Side-chain variants of an antibody Fv against a bacterial receiver domain protein

The target is the bacterial cyclic-phosphate processing Receiver domain-containing protein: MKVYLDDERPTPDGWVSARWPEDVISLLKSGRVTHISLDHDLGDDKHGTGYDVLKWIEREVATASFDPPEISIHTSNVSARQKMQLAVSSIKRFTGK

The starting Fv, numbered sequentially along each chain, is: VH: QVQLQESGPGLVKPSETLSLTCTVSGFSLSSLSSHWVRQAPGKGLEWLGVIHLSGNAIYNTPFTSRLTISVDTSKNQFSLKLSSVTAADTAVYYCARLSSEDDSHWGQGTLVTVSS VL: EIVLTQSPDFQSVTPKEKVTITCRASQSVKSYLHWYQQKPDQSPKLLIKHASTLVSGIPSRFSGSGSGTDFTLTINSLEAEDAATYYCQQLYEVPTTFGQGTKLEIK

Here is the predicted structure of the unmutated complex.
């Protein structure tokens, strides 16, 4: 399954919609997610951002045998995109993907 | 039903290499990871490192020059080698599955004594 | 590295009393803090995961609370079998780290 995290943009055809980081994380735990695409800004940074999904993946690949999905970033927030891309690169280096 | 079992020599001479194997059973292949933790007699728990199924590992900083962790997925086994051991390396060694989300699973532990 | 400092290091306690053990993190670990019990010659046993979630099979007299940097393990009405060493562990980042331990004795 492919998961699309956003609070405003319409979900692409063939993707499952997710609203908050915990929704994506719950789906990731199923083991059936092959792709995620993340926005950063979800309307309430205190509740969470797309970066929280990447932090969770970093923890799980480093503390458990989590097999990460293909990860795309679709945020228009330039500084957030940069830090999220660094996290994606770190995940790929450790997992050999 | 997850089970982890440490095996290896209980006595190692100073300056030699400590070598242990963790055999894992009772869980899916997606959970084939091992953390190594040790505990010196009368002391606290000390995390040594973790290995991903890719063969890449992360080590605790004091051990980066002496510690190698490896995985053999065909045998569901993880191994630890600690080189140039001294009496300070005498400890009970545990393999474990540690997770921020799920329950932890620990082996029974094996005492390794470094002595002449 | 995230340092976990437990308090107290040692406590002698009477059965039926309420016991509180604290763990302070050097920086926020959000809720990624676990509590273990270890009896002599045994492996650590997970009691509390994610700061406050009781592990299945653990007696309800155990509870955990806190988030960020300050965490508490509570044993409500201590029993003799609870004499052990207790450790907190952060799984917020790697290296994962443990507190120095709190030894509880009955008396």
């Amino acid at each position: 399954m492919k998961v699309y995290l956003d609070d405003e943009r319409p979900t692409p055809d063939g993707w499952v919609s997710a609203r908050w980081p915990e929704d994506v994380i719950s789906l990731l735990k199923s083991g059936r997610v092959t792709h995620i695409s993340l926005d950063h800004d979800l309307g309430d940074d205190k509740h969470g951002t797309g970066y929280d999904v990447l932090k969770w993946i970093e923890r799980e690949v480093a503390t458990a045998s989590f097999d990460p999905p293909e990860i795309s970033i679709h945020t228009s927030n330039v500084s957030a995109r940069q830090k999220m891309q660094l996290a994606v690169s770190s995940i790929k280096r450790f997992t050999g993907k | 039903q997850v089970q982890l079992q440490e095996s290896g020599p209980g006595l190692v001479k100073p300056s030699e290499t400590l070598s242990l194997t963790c055999t894992v059973s009772g869980f899916s292949l997606s959970s084939l990871s091992s953390h190594w933790v040790r505990q010196a007699p009368g002391k606290g728990l000390e995390w040594l490192g973790v290995i991903h199924l890719s063969g890449n590992a992360i080590y605790n900083t004091p051990f980066t020059s002496r510690l190698t962790i490896s995985v053999d997925t065909s045998k569901n086994q993880f191994s630890l080698k600690l080189s140039s051991v001294t009496a300070a390396d005498t400890a009970v060694y545990y393999c474990a599955r540690l997770s921020s989300e799920d329950d932890s699973h620990w082996g029974q532990g094996t005492l390794v004594t470094v002595s002449s | 590295e995230i340092v976990l400092t437990q308090s107290p290091d040692f406590q002698s306690v009477t059965p039926k009393e309420k016991v509180t053990i604290t763990c302070r993190a050097s920086q926020s670990v959000k809720s990624y803090l676990h509590w273990y019990q270890q009896k002599p010659d045994q492996s650590p046993k997970l009691l509390i995961k994610h700061a406050s979630t009781l592990v299945s099979g653990i007696p309800s007299r155990f509870s955990g609370s806190g988030s960020g940097t300050d965490f508490t393990l509570t044993i409500n009405s201590l029993e003799a079998e609870d004499a052990a060493t207790y450790y907190c562990q952060q799984l917020y980042e790697v290296p994962t780290t443990f507190g120095q331990g709190t030894k509880l004795e009955i008396k």

All structures and binding effects described here come from computation, and none has been measured.

The first variant combines heavy Leu32→His in CDR-H1 with heavy Asn56→Ile in CDR-H2. The leucine's backbone hydrogen-bonds to target Ser65, while the asparagine lies against target Phe94 and bonds to its backbone. The pair comes out behind the starting design in the prediction. The complex cannot be modelled reliably, so neither swap can be singled out.

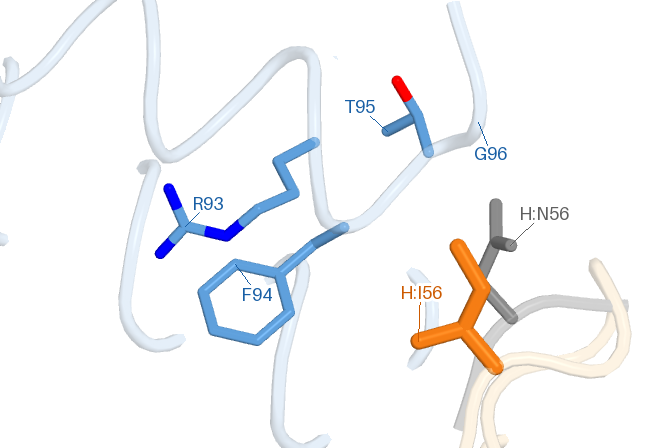
Heavy Asn56→Ile near target Arg93 to Gly96, with the old side chain in gray, the new one in orange and target residues in blue. Each close-up shows one of several predicted models, with close polar atoms joined by dashes; a bond that most other predictions lack is treated as absent in the text.

Heavy Ser31→Gly is paired with light Tyr92→Arg in CDR-L3. The serine only grazes target Ser65, whereas the tyrosine rests against target Arg59. The modelled interaction gets weaker, and the starting design remains the current lead. The new contacts are uncertain, but an arginine beside target Lys55 and Arg59 would plausibly be repelled.

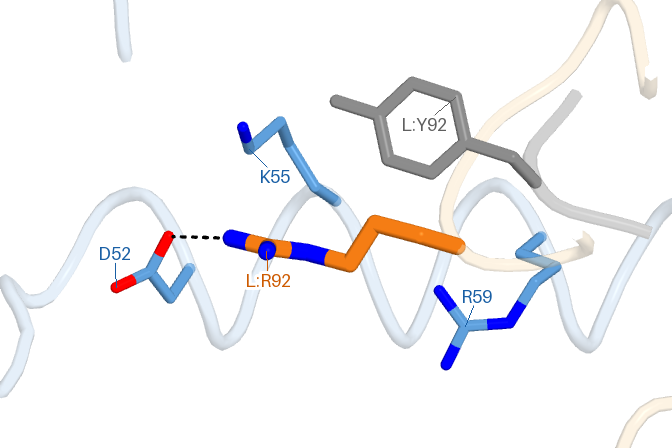
Light Tyr92→Arg with target Asp52, Lys55 and Arg59.

Heavy Leu53→Ser replaces a CDR-H2 side chain that hardly reaches target Ser65. The swap is predicted to be advantageous, and this variant becomes the current lead. The new serine hydrogen-bonds to target Ser65 through both backbone and side chain, and heavy Ser33 gains contacts along target Val61 to Thr63, although heavy Asn56 and Ser100 lose hydrogen bonds. A small polar residue probably suits this target loop better than a bulky hydrocarbon.

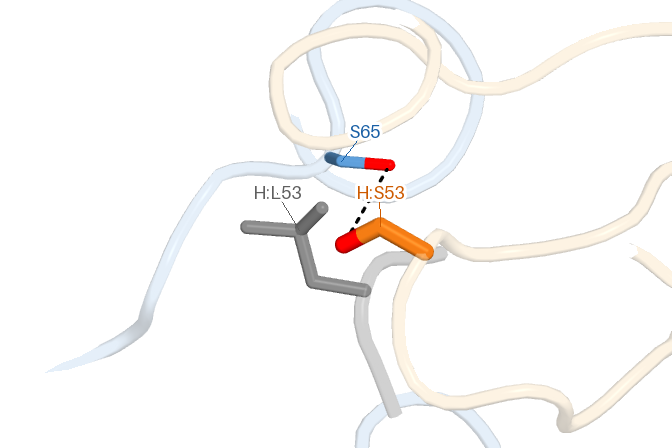
Heavy Leu53→Ser beside target Ser65.

The next variant carries heavy His52→Trp and, in CDR-H3, heavy Glu101→Asp. The histidine nestles among target Val61, Ser65, Phe94 and Thr95 and bonds to the backbone of target Phe66; the glutamate sits near the like charge of target Glu60. This combination falls far behind in the prediction. No dependable structure emerges, but tryptophan may be too large for the histidine's niche, and aspartate keeps the negative charge.

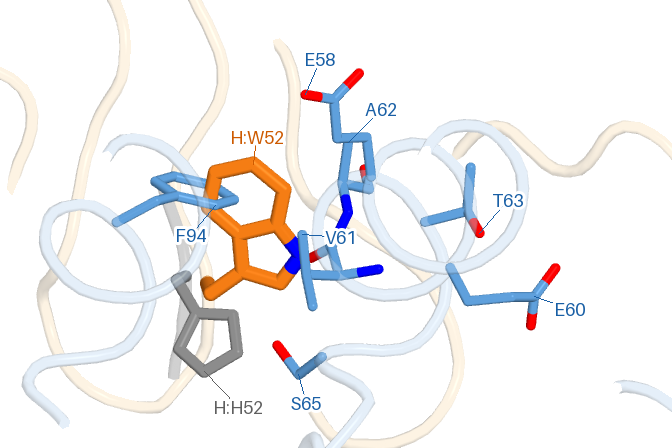
Heavy His52→Trp, laid onto the earlier design's pose, among target residues including Val61, Ser65 and Phe94.

Heavy Leu98→Asn and light Glu93→Tyr alter both CDR3 loops. The leucine brushes target Thr63, and the glutamate forms a salt bridge with target Lys55. Together the swaps are predicted to be very damaging. The binding geometry is unresolved; losing the charge pair is a reasonable explanation, though the heavy-chain swap may also contribute.

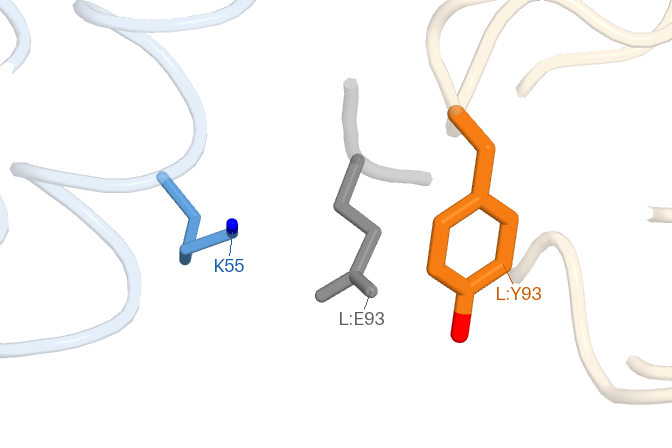
Light Glu93→Tyr beside target Lys55.

Heavy Ser99→Asp changes a CDR-H3 residue in marginal contact with target Thr63. The modelled interaction weakens. The aspartate lies near target Glu60, and heavy Leu32 and Ser33 lose backbone hydrogen bonds to target Ser65 and Thr63, respectively. A larger side chain here may unsettle CDR-H1, with charge repulsion as a possible added cost.

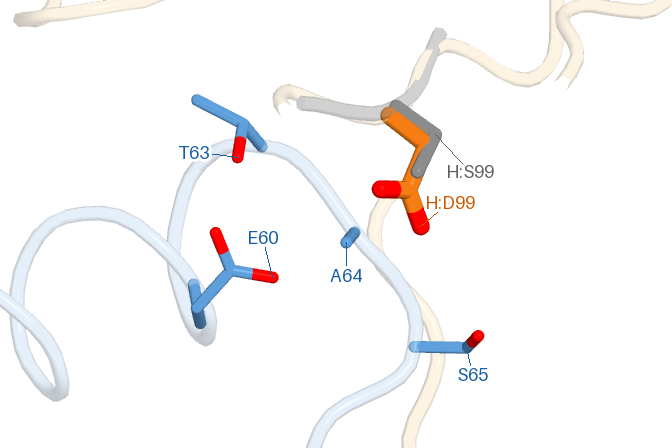
Heavy Ser99→Asp with target Glu60 and Thr63 to Ser65, the old binder laid onto the new pose.

Heavy Ser33→Asn comes with heavy Glu101→Arg. The serine hydrogen-bonds to target Val61, Thr63 and Ser65, while the glutamate still faces target Glu60. The variant comes out ahead in the prediction and becomes the current lead. The asparagine bonds to target Val61, Ala62 and Ser65 and reaches target Phe94, and the arginine forms a salt bridge with target Glu60 and touches target Ala64. Turning repulsion into attraction could help, but this comparison cannot divide the credit.

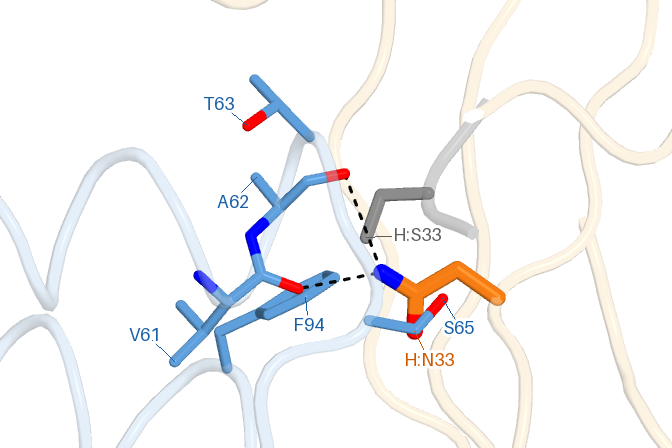
Heavy Ser33→Asn with target Val61, Ala62, Thr63, Ser65 and Phe94.

Heavy Asn33→Ser then removes that asparagine, with its reach from target Val61 to Phe94, while keeping heavy Arg101. The modelled interaction gets much weaker. The serine holds target Val61 and Ala62 but lacks the contacts with target Ser65 and Phe94, and heavy Ser100 lets go of target Thr63. The asparagine therefore matters in this background, and the arginine alone seems insufficient to explain the preceding gain.

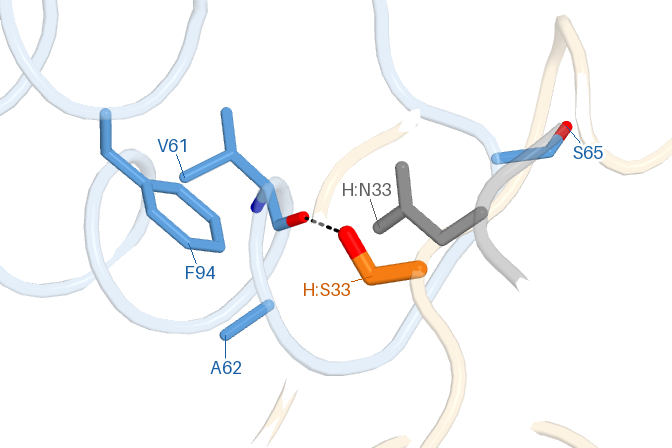
Heavy Asn33→Ser with target Val61, Ala62, Ser65 and Phe94.

Heavy Asn56→Gln is combined with light Leu91→Trp. In the current lead, the asparagine bonds to the backbone of target Arg93 and touches target Phe94, and the leucine lies against target Thr63. The pair is predicted to be very harmful. The glutamine keeps only the Phe94 contact, the tryptophan engages target Arg59 as well as Thr63, and the Fv shifts, separating heavy Ser100 from target Thr63. The added bulk may force a poorer overall fit.

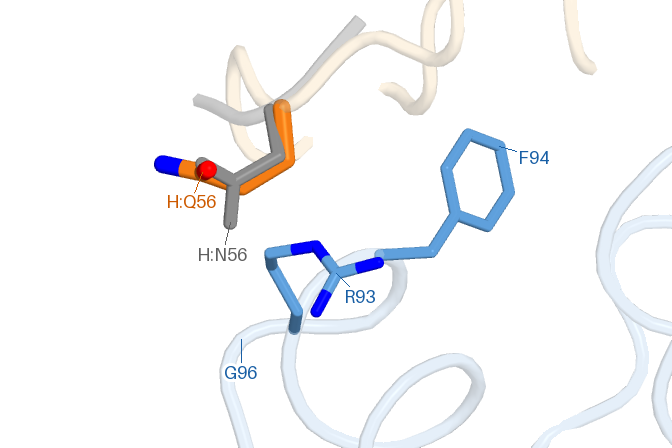
Heavy Asn56→Gln near target Arg93, Phe94 and Gly96.

Another variant joins heavy Leu32→Tyr to heavy Asn33→Ser. The leucine now only skims target Ser65, while the asparagine bonds to target Val61, Ala62 and Ser65. The modelled interaction gets stronger, and both swaps pass into the current lead. The tyrosine's backbone bonds to target Ser65, the serine regains its network with target Val61, Thr63 and Ser65, and heavy His35 and His52 gain bonds to the target backbone. Because the serine swap alone fares so poorly, the difference lies with the tyrosine, which perhaps holds CDR-H1 in a shape that lets these bonds form.

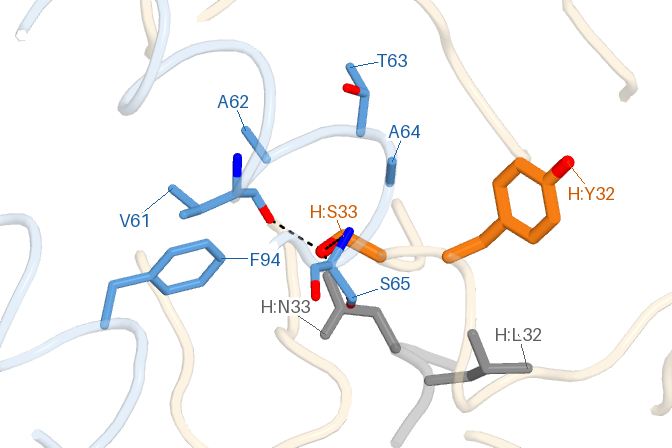
Heavy Leu32→Tyr and Asn33→Ser with target Val61 to Ser65 and Phe94.

Heavy Asn56→Leu and Ile58→Leu change two CDR-H2 residues that lean on target Phe94. In the prediction, this variant comes out behind. Both leucines still meet that ring, and heavy Leu56 also touches target Thr95, but heavy Ser54 loses its bond to the backbone of that threonine. Extra nonpolar contact apparently does not repay the lost hydrogen bond.

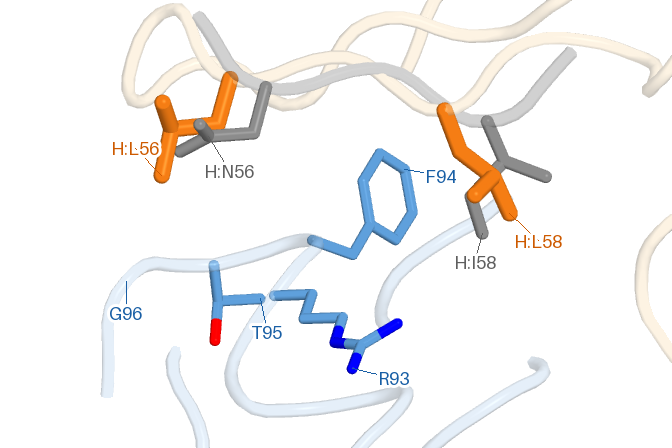
Heavy Asn56→Leu and Ile58→Leu near target Arg93 to Gly96.

Heavy Ser99→Asn places a neutral amide where serine scarcely meets target Thr63. The swap is predicted to be severely damaging. The asparagine contacts target Ala64 and heavy Ser100 gains hydrogen bonds, but heavy Ser33 loses its hold on target Ala62 and Thr63. As with aspartate, CDR-H1 loses contacts, which suggests that size matters here more than charge.

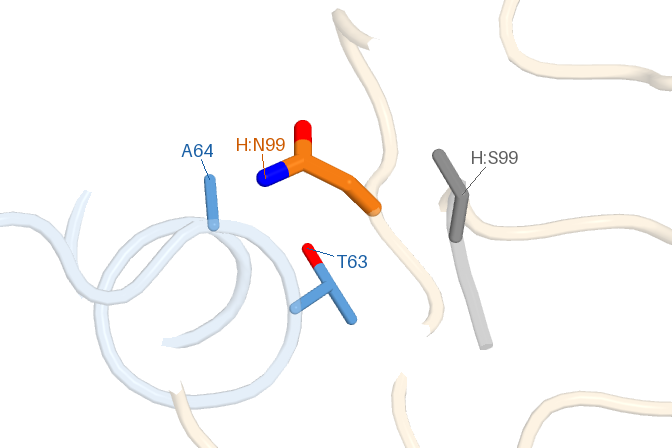
Heavy Ser99→Asn beside target Thr63 and Ala64.

Heavy Ser54→Leu accompanies heavy Ser99→Val. The first serine bonds to the backbone of target Thr95, and the second lies at the edge of target Thr63. The variant lands far behind the current lead in the prediction. Neither new side chain makes much contact, and heavy Ser33 and His52 lose bonds to the backbone of the target's Ser65 loop. The missing hydroxyl at heavy position 54, crowding at heavy position 99, or both could be responsible.

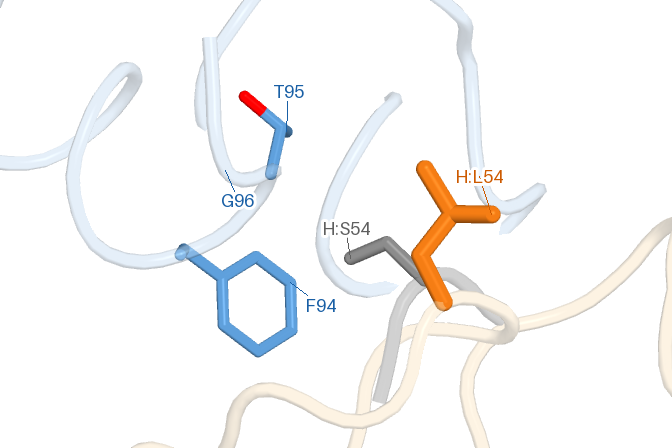
Heavy Ser54→Leu near target Phe94, Thr95 and Gly96.

Heavy Ser31→Val is paired with heavy Tyr32→Glu. The serine grazes target Ala64 and Ser65, and the tyrosine's backbone bonds to the latter. A much weaker modelled interaction results. Both new residues make only glancing contact, that backbone bond disappears, and heavy Ser33 loses bonds to the backbone of target Thr63 and Ser65. This fits a role for tyrosine in supporting the loop, although the valine may share the blame.

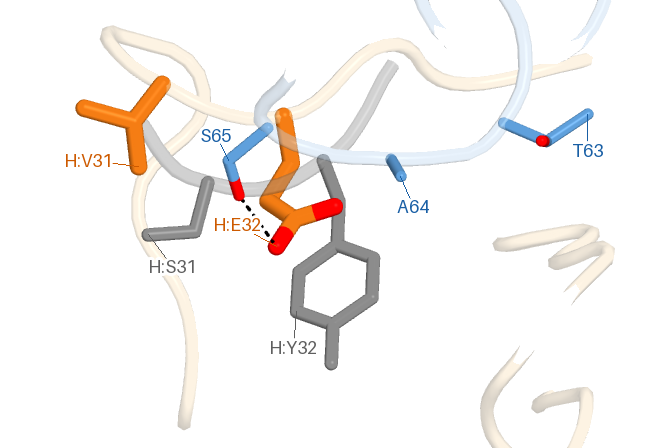
Heavy Ser31→Val and Tyr32→Glu with target Thr63, Ala64 and Ser65.

Heavy Ser30→Thr adds a methyl group to a CDR-H1 residue on the fringe of target Ser65. The swap is predicted to be tolerated, with essentially no change, and is not carried forward. The threonine remains just as peripheral, which probably explains the indifference.

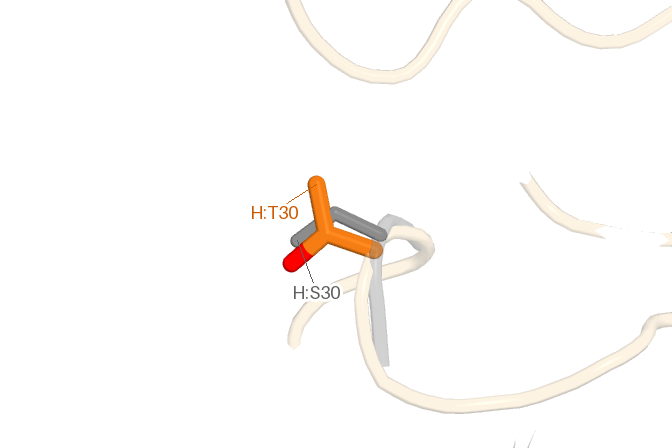
Heavy Ser30→Thr, with no target residue close enough to be drawn.

The best design overall carries heavy Leu32→Tyr, Leu53→Ser and Glu101→Arg, with heavy position 33 back at serine. It comes out far ahead of the start in the prediction, and its interface is modelled with confidence: VH: QVQLQESGPGLVKPSETLSLTCTVSGFSLSSYSSHWVRQAPGKGLEWLGVIHSSGNAIYNTPFTSRLTISVDTSKNQFSLKLSSVTAADTAVYYCARLSSRDDSHWGQGTLVTVSS VL: EIVLTQSPDFQSVTPKEKVTITCRASQSVKSYLHWYQQKPDQSPKLLIKHASTLVSGIPSRFSGSGSGTDFTLTINSLEAEDAATYYCQQLYEVPTTFGQGTKLEIK

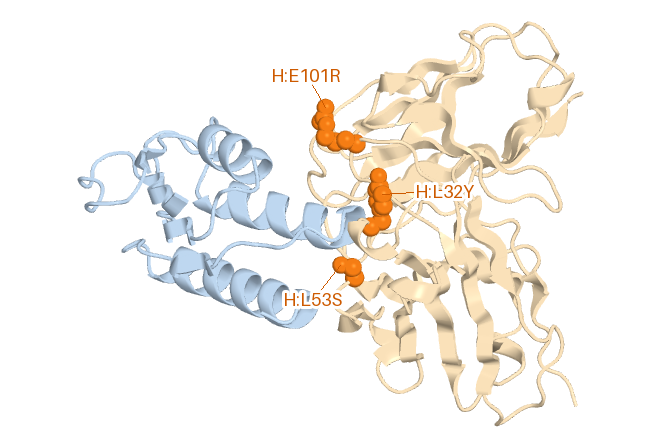
The whole final complex, with the target in pale blue, the binder in pale orange and side chains that differ from the start as orange spheres.

The predictions favor a binder that hydrogen-bonds closely along target Val61 to Phe66, where a helix gives way to a loop. Small polar side chains at heavy positions 33 and 53 and histidines at heavy positions 35 and 52 carry this network, with heavy Ser33 faring best beside heavy Tyr32. Heavy Val50, His52, Asn56 and Ile58 surround target Phe94, and the hydroxyl of heavy Ser54 reaches the backbone of target Thr95. Along the helix, light Lys30 and Glu93 complement the charges of target Asp52 and Lys55, light Tyr32 and Tyr92 engage target Arg59, and light Leu91 covers target Thr63. Heavy Arg101 removes a like charge near target Glu60, but its salt bridge is absent from the final model and its separate benefit is unproven.

The predictions disfavor enlarging heavy Ser99. Less certainly, since the swaps come in pairs, they also disfavor tryptophan at heavy position 52 or light position 91, nonpolar residues at heavy positions 54 and 56, glutamate at heavy position 32, arginine at light position 92, and loss of the acid at light position 93. In these models, new contacts elsewhere seldom make up for loosening the grip of CDR-H1 on the target.